# Shaping a minibinder against a DNA alkylation repair enzyme

A tryptophan sits in the middle of this binding site, with helices of the target presenting a mix of greasy and charged side chains around it. The target is a DNA alkylation repair enzyme from the Terrabacteria group, possibly a single domain of it, and the binder is a helical protein of 63 residues. Every structure and binding outcome here is computed, and none is measured.

Target sequence: MDKITKQLLSLSEEKYKIFQEKLVPDNKYEILGIRVPILRNFAKKMEESDKVKFLQSLPHSYYDENILHSILISNMKDYDDIISRLEAFLPFVDNWAVCDCISPKIMKKYPDKFYSFIVQCTKSKYSYTVRFAIDMLLQFYLDEQFDESHLSLVKNIVSEEYYVNMAKAWYFSIALVKQYDTAIKLIEEKSMDKFVQNKSIQKARESYKIDDETKKYLLNFKI

Starting binder: MFEDMSIDERLDYLKKALKEGDREIMKAFVHLKPEIFIDKSELSPSQLKIYNKLKKNMEEYLF

Backbone model:
């Protein structure tokens, strides 16, 4: 058993493991039961040589190692290295929590190249690579880098997977907050599948950032 | 784990998750399966007020 895995085992909590199994039903990896803030602190204290070796050790044995892998990729600073690590890692991502922990802030510096990679990810056969693409569009392309075509890109993703369609609904609910004038036109069309259309409206109506008049108006577009 | 906690202990756990920036717990509570943490129908008016404030603050954090 390698050094990092031994250290993570000492951080496991049996009651949290059992609870966490309920939260990530798609996960096929064994859960140790380590809270994400503990894993973030662990990542900060890792030696750089251990990080490199750990990132090369795919597949991992444990769910918590996959969370740590997401954290380590997110902390990297070189564009090409991050893309290489994402290409190797994303096929092993099998749940929403590991997927959503991937958030490499450096990608704000490379919006055109990263967008091209995201478009490729939307076409993946791996559901959580598709969810990753939606997550990145939500995180990095709903503010100053937003373009109307991004709404169409997300709308045109077809999936039967619950956690992909939840990510689509989450994306449109935030688009209604950040880019209302453009996003409302798409909602008014009533042209998305029933789950995404109605869930997007539900999530927007639950937001404290949308006023009551707009929440009432959105009800007209449920299908 | 949560079934061993009182409602007030569950609310305190969620307050800790917000304070520590535990995005996994916050997303699960706000967006996916709030009922695993707390059955909203069992809350007193004062507990419901705390519950709603937590959801608002977590939404802001996740936003």
């Amino acid at each position: 058993m390698d050094k990092i895995t031994k250290q993570l085992l000492s951080l496991s909590e049996e009651k949290y493991k059992i609870f966490q199994e309920k939260l990530v039903p798609d996960n096929k990896y064994e859960i140790l039961g380590i809270r994400v803030p503990i894993l973030r602190n662990f990542a900060k204290k890792m030696e750089e040589s251990d990080k490199v070796k750990f990132l090369q050790s795919l597949p991992h044995s444990y769910y918590d190692e996959n969370i740590l892998h997401s954290i380590l990729i997110s902390n990297m600073k070189d564009y090409d290295d991050i893309i290489s690590r994402l290409e190797a890692f994303l096929p092993f991502v099998d749940n929403w929590a590991v997927c959503d922990c991937i958030s490499p802030k450096i990608m704000k510096k490379y919006p055109d190249k990263f967008y091209s990679f995201i478009v490729q990810c939307t076409k993946s056969k791996y559901s959580y690579t598709v969810r990753f693409a939606i997550d990145m569009l939500l995180q990095f392309y709903l503010d100053e880098q937003f373009d109307e075509s991004h709404l169409s890109l997300v709308k045109n993703i077809v999936s039967e997977e619950y956690y992909v369609n939840m990510a689509k609904a989450w994306y449109f609910s935030i688009a209604l907050v950040k880019q209302y004038d453009t996003a409302i036109k798409l909602i008014e069309e009533k042209s998305m599948d029933k789950f995404v259309q109605n869930k997007s409206i539900q999530k927007a109506r639950e937001s404290y950032k949308i006023d009551d008049e707009t929440k009432k108006y959105l009800l007209n577009f449920k299908i | 784990m949560f079934e061993d906690m009182s409602i007030d202990e569950r609310l305190d756990y969620l307050k800790k998750a917000l304070k520590e920036g535990d995005r996994e717990i916050m997303k699960a509570f706000v967006h996916l399966k709030p009922e695993i943490f707390i059955d909203k129908s069992e809350l007193s008016p004062s507990q419901l007020k705390i519950y709603n404030k937590l959801k608002k603050n977590m939404e802001e954090y996740l936003f």

That tryptophan is the target's Trp96, and the binder's second helix lies against it. The binder's N-terminus and the loop after that helix meet the target's Phe19, while its C-terminal end reaches target Tyr208 and Lys209. All edits are to the binder, and each variant is compared with the baseline, the best design so far.

1. What does p.Leu32Ile do in the second helix? Result: predicted affinity rises. Leucine and isoleucine both pack against target Trp96, so the edit changes the shape of a hydrophobic contact without changing its partner. Elsewhere, binder Lys27 now rests against target Asp100, and binder Ile36 against target Lys22 and Leu23. The branched side chain may let this region settle more snugly. This variant becomes the baseline.

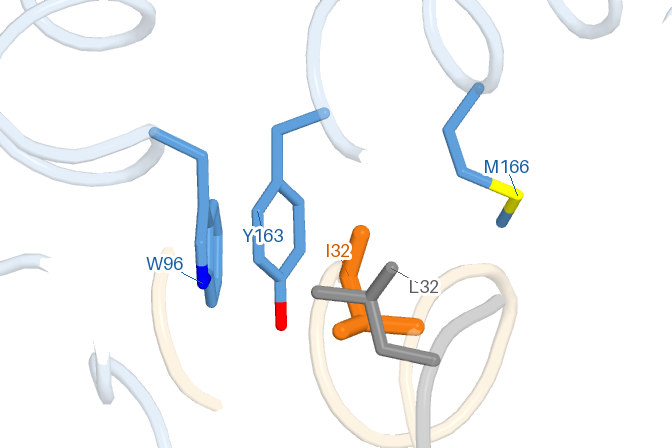
The p.Leu32Ile edit by target Trp96, Tyr163 and Met166, with the old side chain in gray, the new one in orange and target residues in blue. Each close-up shows one of several predicted models, with close polar atoms joined by dashes; a bond that most other predictions lack is treated as absent in the text.

2. How does p.Phe37Arg/p.Lys55Met/p.Glu59Ser fare? Result: predicted binding is greatly reduced. Loop residue 37 trades its packing on target Phe19 for a salt bridge to target Glu206, and the binder shifts position. In the third helix, Ser59 lies against target Tyr208 but lacks the glutamate's hydrogen bonds to target Ser207 and the Tyr208 backbone. Residue 55 only grazes that tyrosine, before and after. Either the lost aromatic contact or the lost hydrogen bonds could be responsible.

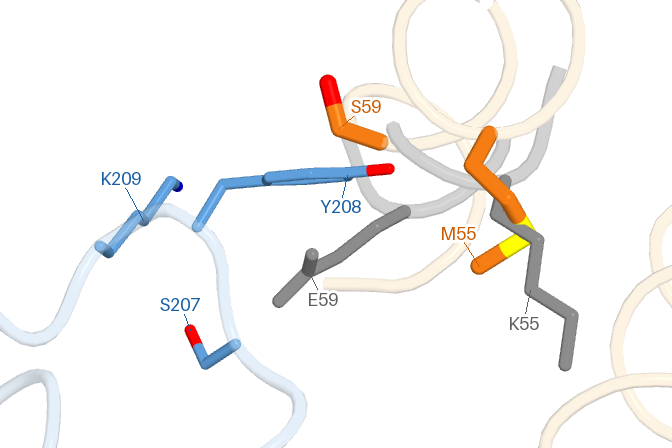
The p.Glu59Ser and p.Lys55Met edits beside target Ser207, Tyr208 and Lys209.

3. What happens with p.Glu24Ile, early in the second helix? Result: the edit is predicted to be neutral. The glutamate hydrogen-bonds to target Gln20 and Tyr63 and packs against target Val36 and Ala97. Isoleucine cannot make those bonds, but keeps the packing and extends it to target Trp96 and Cys101. The extra hydrophobic contact seems to offset the polar loss. The baseline keeps Glu24.

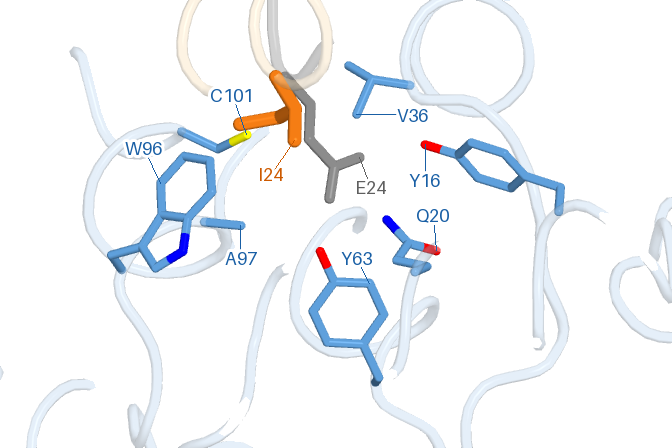
The p.Glu24Ile edit among target Gln20, Val36, Tyr63, Trp96, Ala97 and Cys101.

4. What is the effect of p.Lys33Arg, in the loop after the second helix? Result: predicted affinity falls. The lysine has no stable contact with the target, and the arginine just brushes target Lys22. Binder Ile36 loses its packing on that residue, while binder Glu24 gains a hydrogen bond to target Tyr16. These small shifts offer no clear explanation.

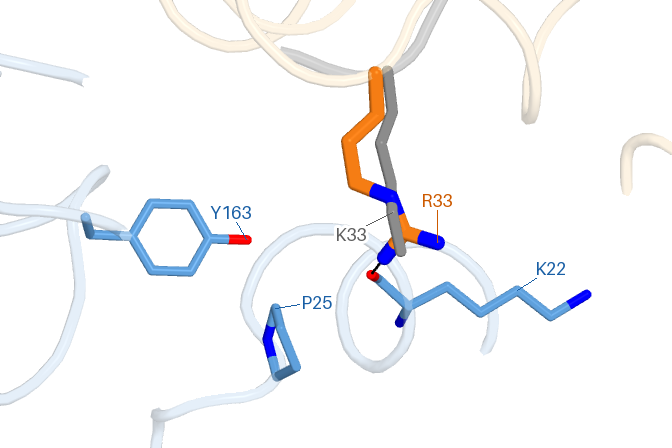
The p.Lys33Arg edit near target Lys22, Pro25 and Tyr163.

5. How does the design respond to p.Glu20Tyr/p.Ala28Val/p.Phe37Glu? Result: the predicted effect is strongly negative. The variant cannot be placed reliably on the target, so its contacts are unknown. In the baseline, Glu20 on the first helix skims target Arg35 and Pro37, Ala28 fits against target Leu23 and Trp96, and Phe37 lies on target Phe19. Crowding at position 28 or a charge in place of the ring at 37 could disrupt docking, but neither is isolated.

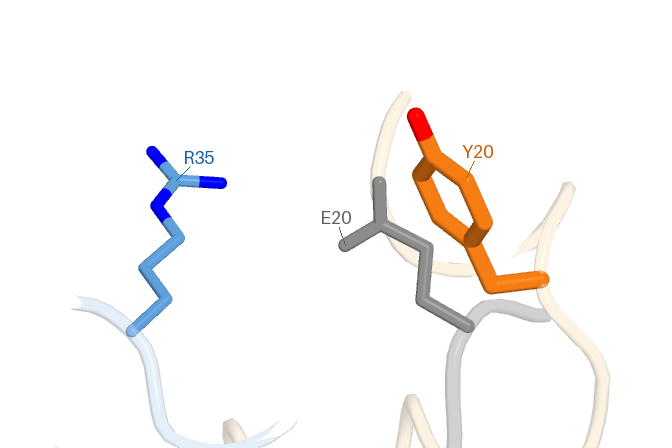
The p.Glu20Tyr edit near target Arg35, with the variant superposed on the baseline's pose.

6. What comes of p.Glu24Asp, which shortens the side chain by one carbon? Result: predicted affinity falls sharply. Aspartate still touches target Val36, but loses the hydrogen bonds to target Gln20 and Tyr63 and the packing on Ala97. Neighbouring binder Ile25 also comes away from target Tyr16. Isoleucine manages without those bonds, so the likely problem is a charge left poorly paired, with no added packing to compensate.

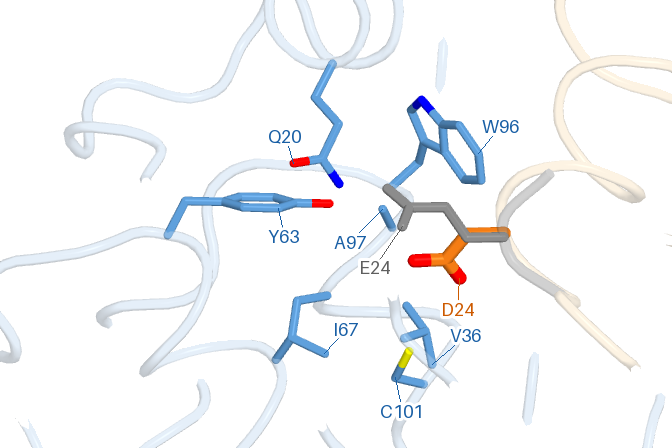
The p.Glu24Asp edit among target Gln20, Val36, Tyr63, Trp96 and Ala97.

7. Where does p.Glu20Arg/p.Lys27Gln/p.Ile32Asn lead? Result: the combination is predicted to be highly deleterious. Arg20 brings a positive charge close to target Arg35. Gln27 replaces the salt bridge to target Asp100 with a hydrogen bond and no longer reaches target Trp170. Asn32 touches target Trp96 and Tyr163, but offers these rings a polar amide in place of a hydrocarbon. Binder Glu59 also lets go of target Ser207. Each edit has a plausible cost, and their shares cannot be separated.

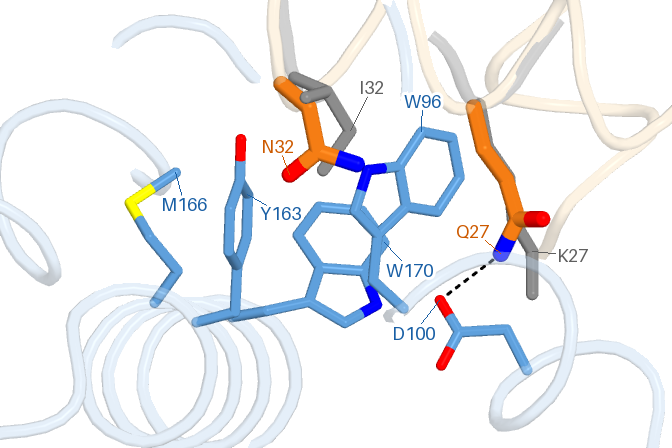
The p.Lys27Gln and p.Ile32Asn edits around target Trp96, Asp100, Tyr163 and Trp170.

8. What does p.Glu20Met/p.Lys33Thr/p.Phe63Leu bring? Result: a large drop in predicted affinity. Met20 packs on target Pro37, and Thr33 makes only glancing contact with target Leu23. At the binder's C-terminus, Phe63 spans target Ile174, Val177, Lys178 and Lys209, whereas leucine keeps only Ile174 and Lys209. An underfilled patch is one possible cause, although binder Met1 and Ile36 lose packing too.

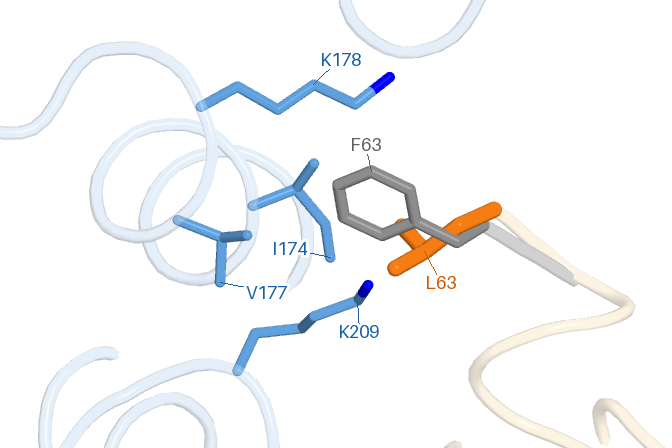
The p.Phe63Leu edit against target Ile174, Val177, Lys178 and Lys209.

9. Does p.Phe2Leu make a difference in the N-terminal loop? Result: predicted binding is reduced. Both side chains pack against target Phe19, so the contact partner alone does not explain the change. A flat aromatic ring may cover the target's ring better than the smaller leucine does.

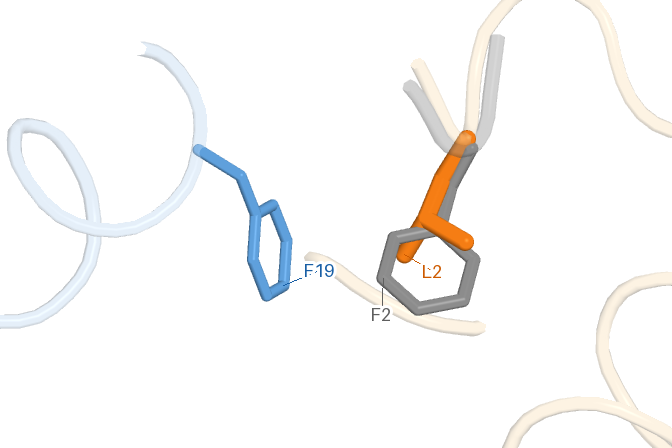
The p.Phe2Leu edit next to target Phe19.

10. How does p.Met1Trp/p.Lys27Trp/p.Phe37Ile perform? Result: predicted affinity falls steeply. Trp1 keeps the methionine's contacts with target Lys15 and Tyr16 but misses Phe19, which Ile37 still touches. Trp27 packs against target Trp96 and Trp170, with a hydrogen bond to Asp100 replacing the salt bridge. Despite some new contacts elsewhere, binder Ala28 leaves target Trp96 and binder Glu24 leaves target Ala97. The added bulk may unseat the second helix, though no single edit can be blamed.

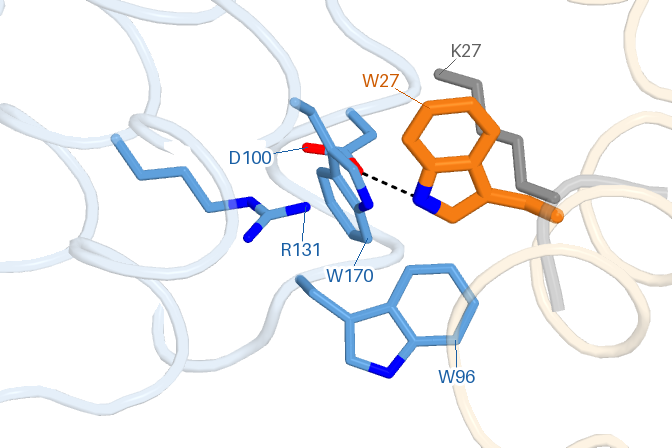
The p.Lys27Trp edit among target Trp96, Asp100, Arg131 and Trp170.

11. What follows from p.Asp22Glu/p.Glu24Gln/p.Ile32Tyr? Result: the predicted effect is large and negative. Glu22, in the loop before the second helix, stays on target Pro37 and adds a salt bridge to target Arg35. Gln24 keeps the hydrogen bond to target Tyr63 and swaps the one to Gln20 for the Ala97 backbone. Tyr32 reaches beyond target Trp96 to Met166 and hydrogen-bonds to Arg131. Binder Lys27 and Ile36 lose some packing, but the contacts do not readily explain so big a drop.

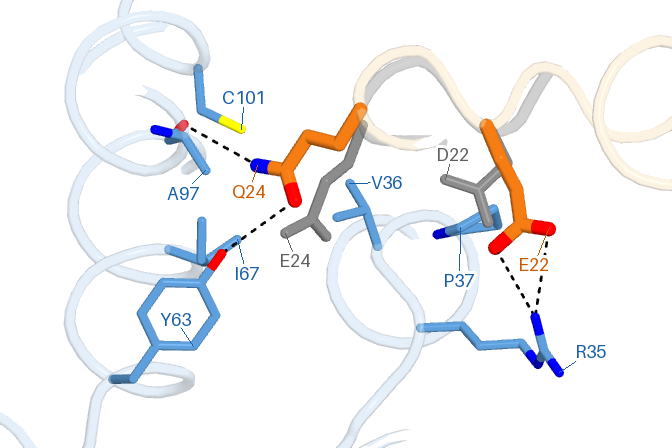
The p.Glu24Gln and p.Asp22Glu edits near target Arg35, Val36, Pro37, Tyr63 and Ala97.

12. What about p.Ala28Gln, midway along the second helix? Result: predicted binding is much reduced. Alanine's methyl group fits against target Leu23 and Trp96, while glutamine keeps only Leu23. Binder Glu24 touches target Cys101 but loses its hydrogen bonds to target Gln20 and Tyr63, and binder Met1 leaves target Phe19. A long polar side chain probably does not fit this tight, hydrophobic spot and displaces its neighbours.

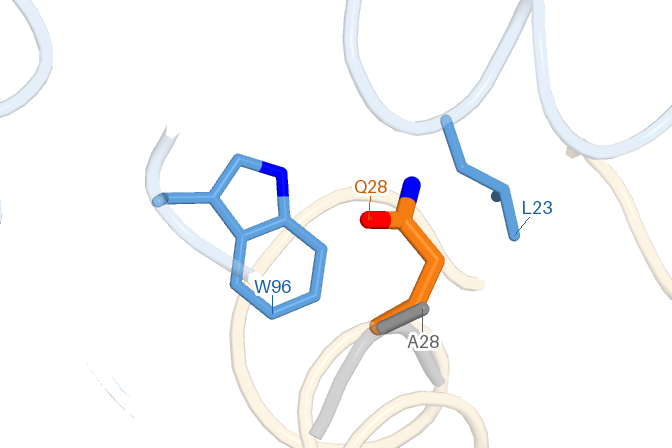
The p.Ala28Gln edit beside target Leu23 and Trp96.

13. How does p.Tyr13Leu/p.Lys16Arg/p.Glu24Asp compare? Result: it is predicted to be strongly deleterious. On the first helix, Leu13 gives up the tyrosine's faint contact with target Tyr16 and Arg35. Arg16 gains a salt bridge to target Glu13 and packs on Arg35, though it remains a like charge beside it. Asp24 touches target Val36 and Ala97 but again lacks the glutamate's hydrogen bonds. Since that edit alone sharply lowers predicted affinity, it may account for much of this loss.

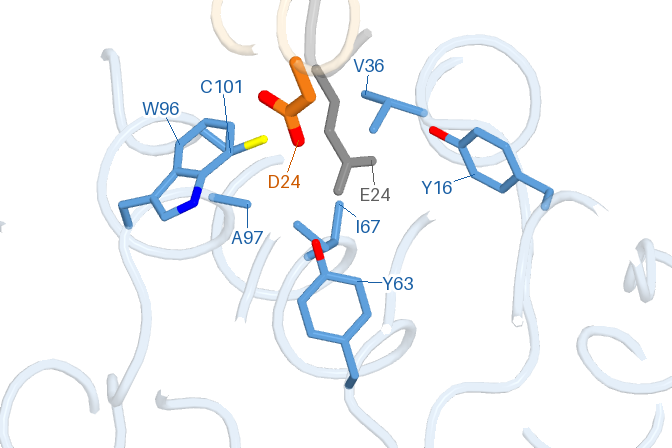
The p.Glu24Asp edit near target Tyr16, Val36, Tyr63 and Ala97.

14. What does p.Glu24Ile/p.Ile36Leu/p.Lys55Arg do? Result: predicted binding is improved. Ile24 again trades hydrogen bonds for packing across target Val36, Trp96, Ala97 and Cys101. Leu36 stays on target Phe19 and Lys22 but releases Leu23, and Arg55 grazes target Tyr208 just as the lysine does. Because Ile24 alone is predicted to be neutral, the gain probably involves the other edits or the combination, but the contacts do not show how. All three edits enter the baseline.

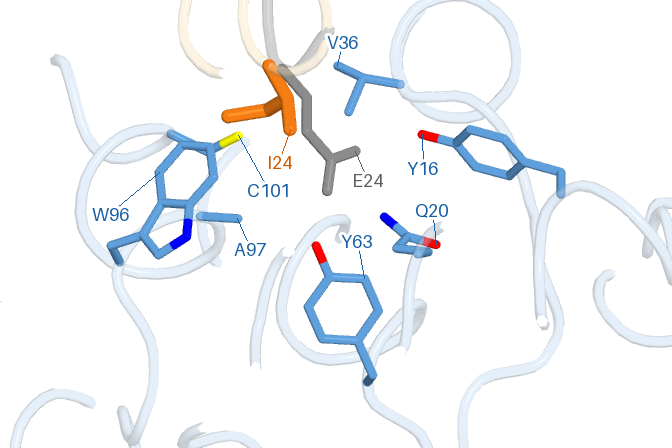
The p.Glu24Ile edit surrounded by target Val36, Trp96, Ala97 and Cys101.

15. How does p.Lys33Arg behave on this new baseline? Result: predicted binding is essentially unchanged. As before, the lysine has no lasting target contact and the arginine only brushes target Lys22. Binder Glu60 picks up packing and a hydrogen bond with target Tyr208, to no evident benefit. The earlier penalty for this edit may depend on its surroundings. The baseline keeps Lys33.

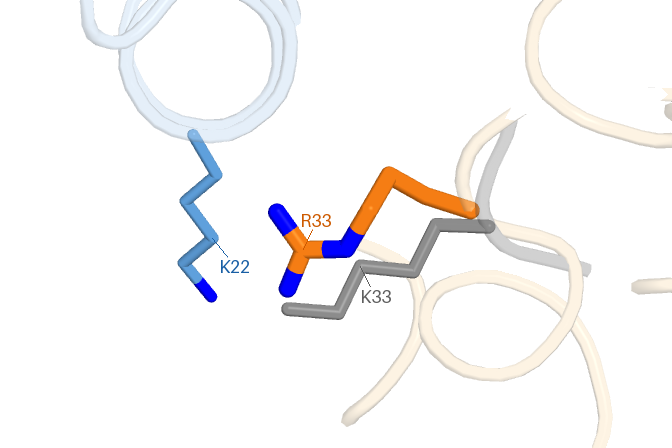
The p.Lys33Arg edit next to target Lys22.

16. What happens when p.Tyr13Phe removes a hydroxyl from the first helix? Result: predicted affinity holds about level. Tyrosine lightly touches target Tyr16 and Arg35, and phenylalanine skims only Tyr16. Binder Leu36 also loses its packing on target Phe19. The hydroxyl appears to contribute little at this edge of the interface, and the baseline keeps Tyr13.

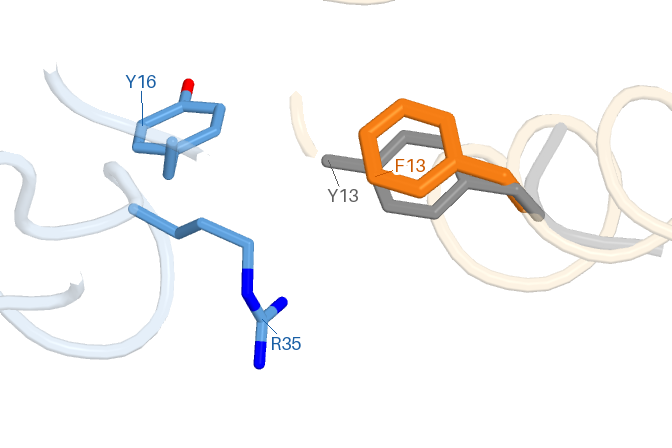
The p.Tyr13Phe edit near target Tyr16 and Arg35.

The best design overall is variant 14, which carries p.Glu24Ile/p.Leu32Ile/p.Ile36Leu/p.Lys55Arg relative to the start. Its predicted binding is far better than the starting binder's, and its interface is modelled with confidence.

Final binder: MFEDMSIDERLDYLKKALKEGDRIIMKAFVHIKPELFIDKSELSPSQLKIYNKLRKNMEEYLF

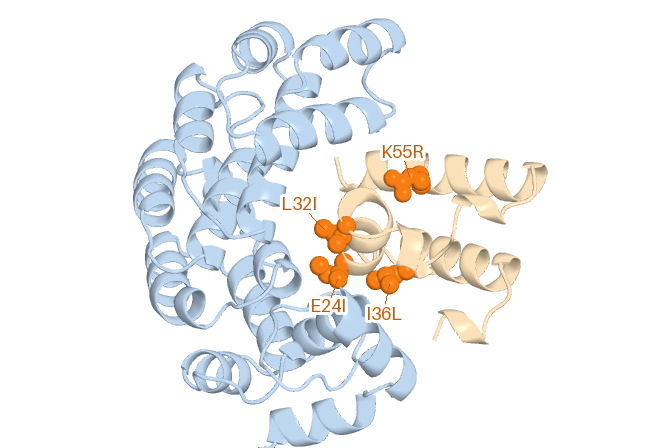
The whole final complex, with the target in pale blue, the binder in pale orange and the side chains that differ from the start as orange spheres.

So what does this target want? The predictions favor a closely fitted second helix over target Trp96, with isoleucine at binder position 32 and a small alanine at 28. Position 24 accepts either a glutamate long enough to hydrogen-bond or an isoleucine that packs broadly. Binder Lys27 suits its place between the target's tryptophans and Asp100, although it is only ever replaced alongside other edits.

Around target Phe19, the predictions favor hydrophobic cover from binder Met1, Phe2, Leu36 and Phe37, with the most direct evidence for the ring at position 2. At the far end, the best model has binder Phe63 on target Ile174 and Val177, binder Glu59 hydrogen-bonded to target Ser207 and the Tyr208 backbone, and binder Glu60 paired with target Lys209.

The clearest choices to avoid are aspartate at binder position 24, glutamine at 28 and, less severely, leucine at 2. Combinations that put a charge at 37, shrink 59 or 63, or add positive charge beside target Arg35 also fare poorly in the predictions, as does the one that gains a salt bridge there while enlarging residue 32. New polar contacts alone are no guarantee of better predicted binding.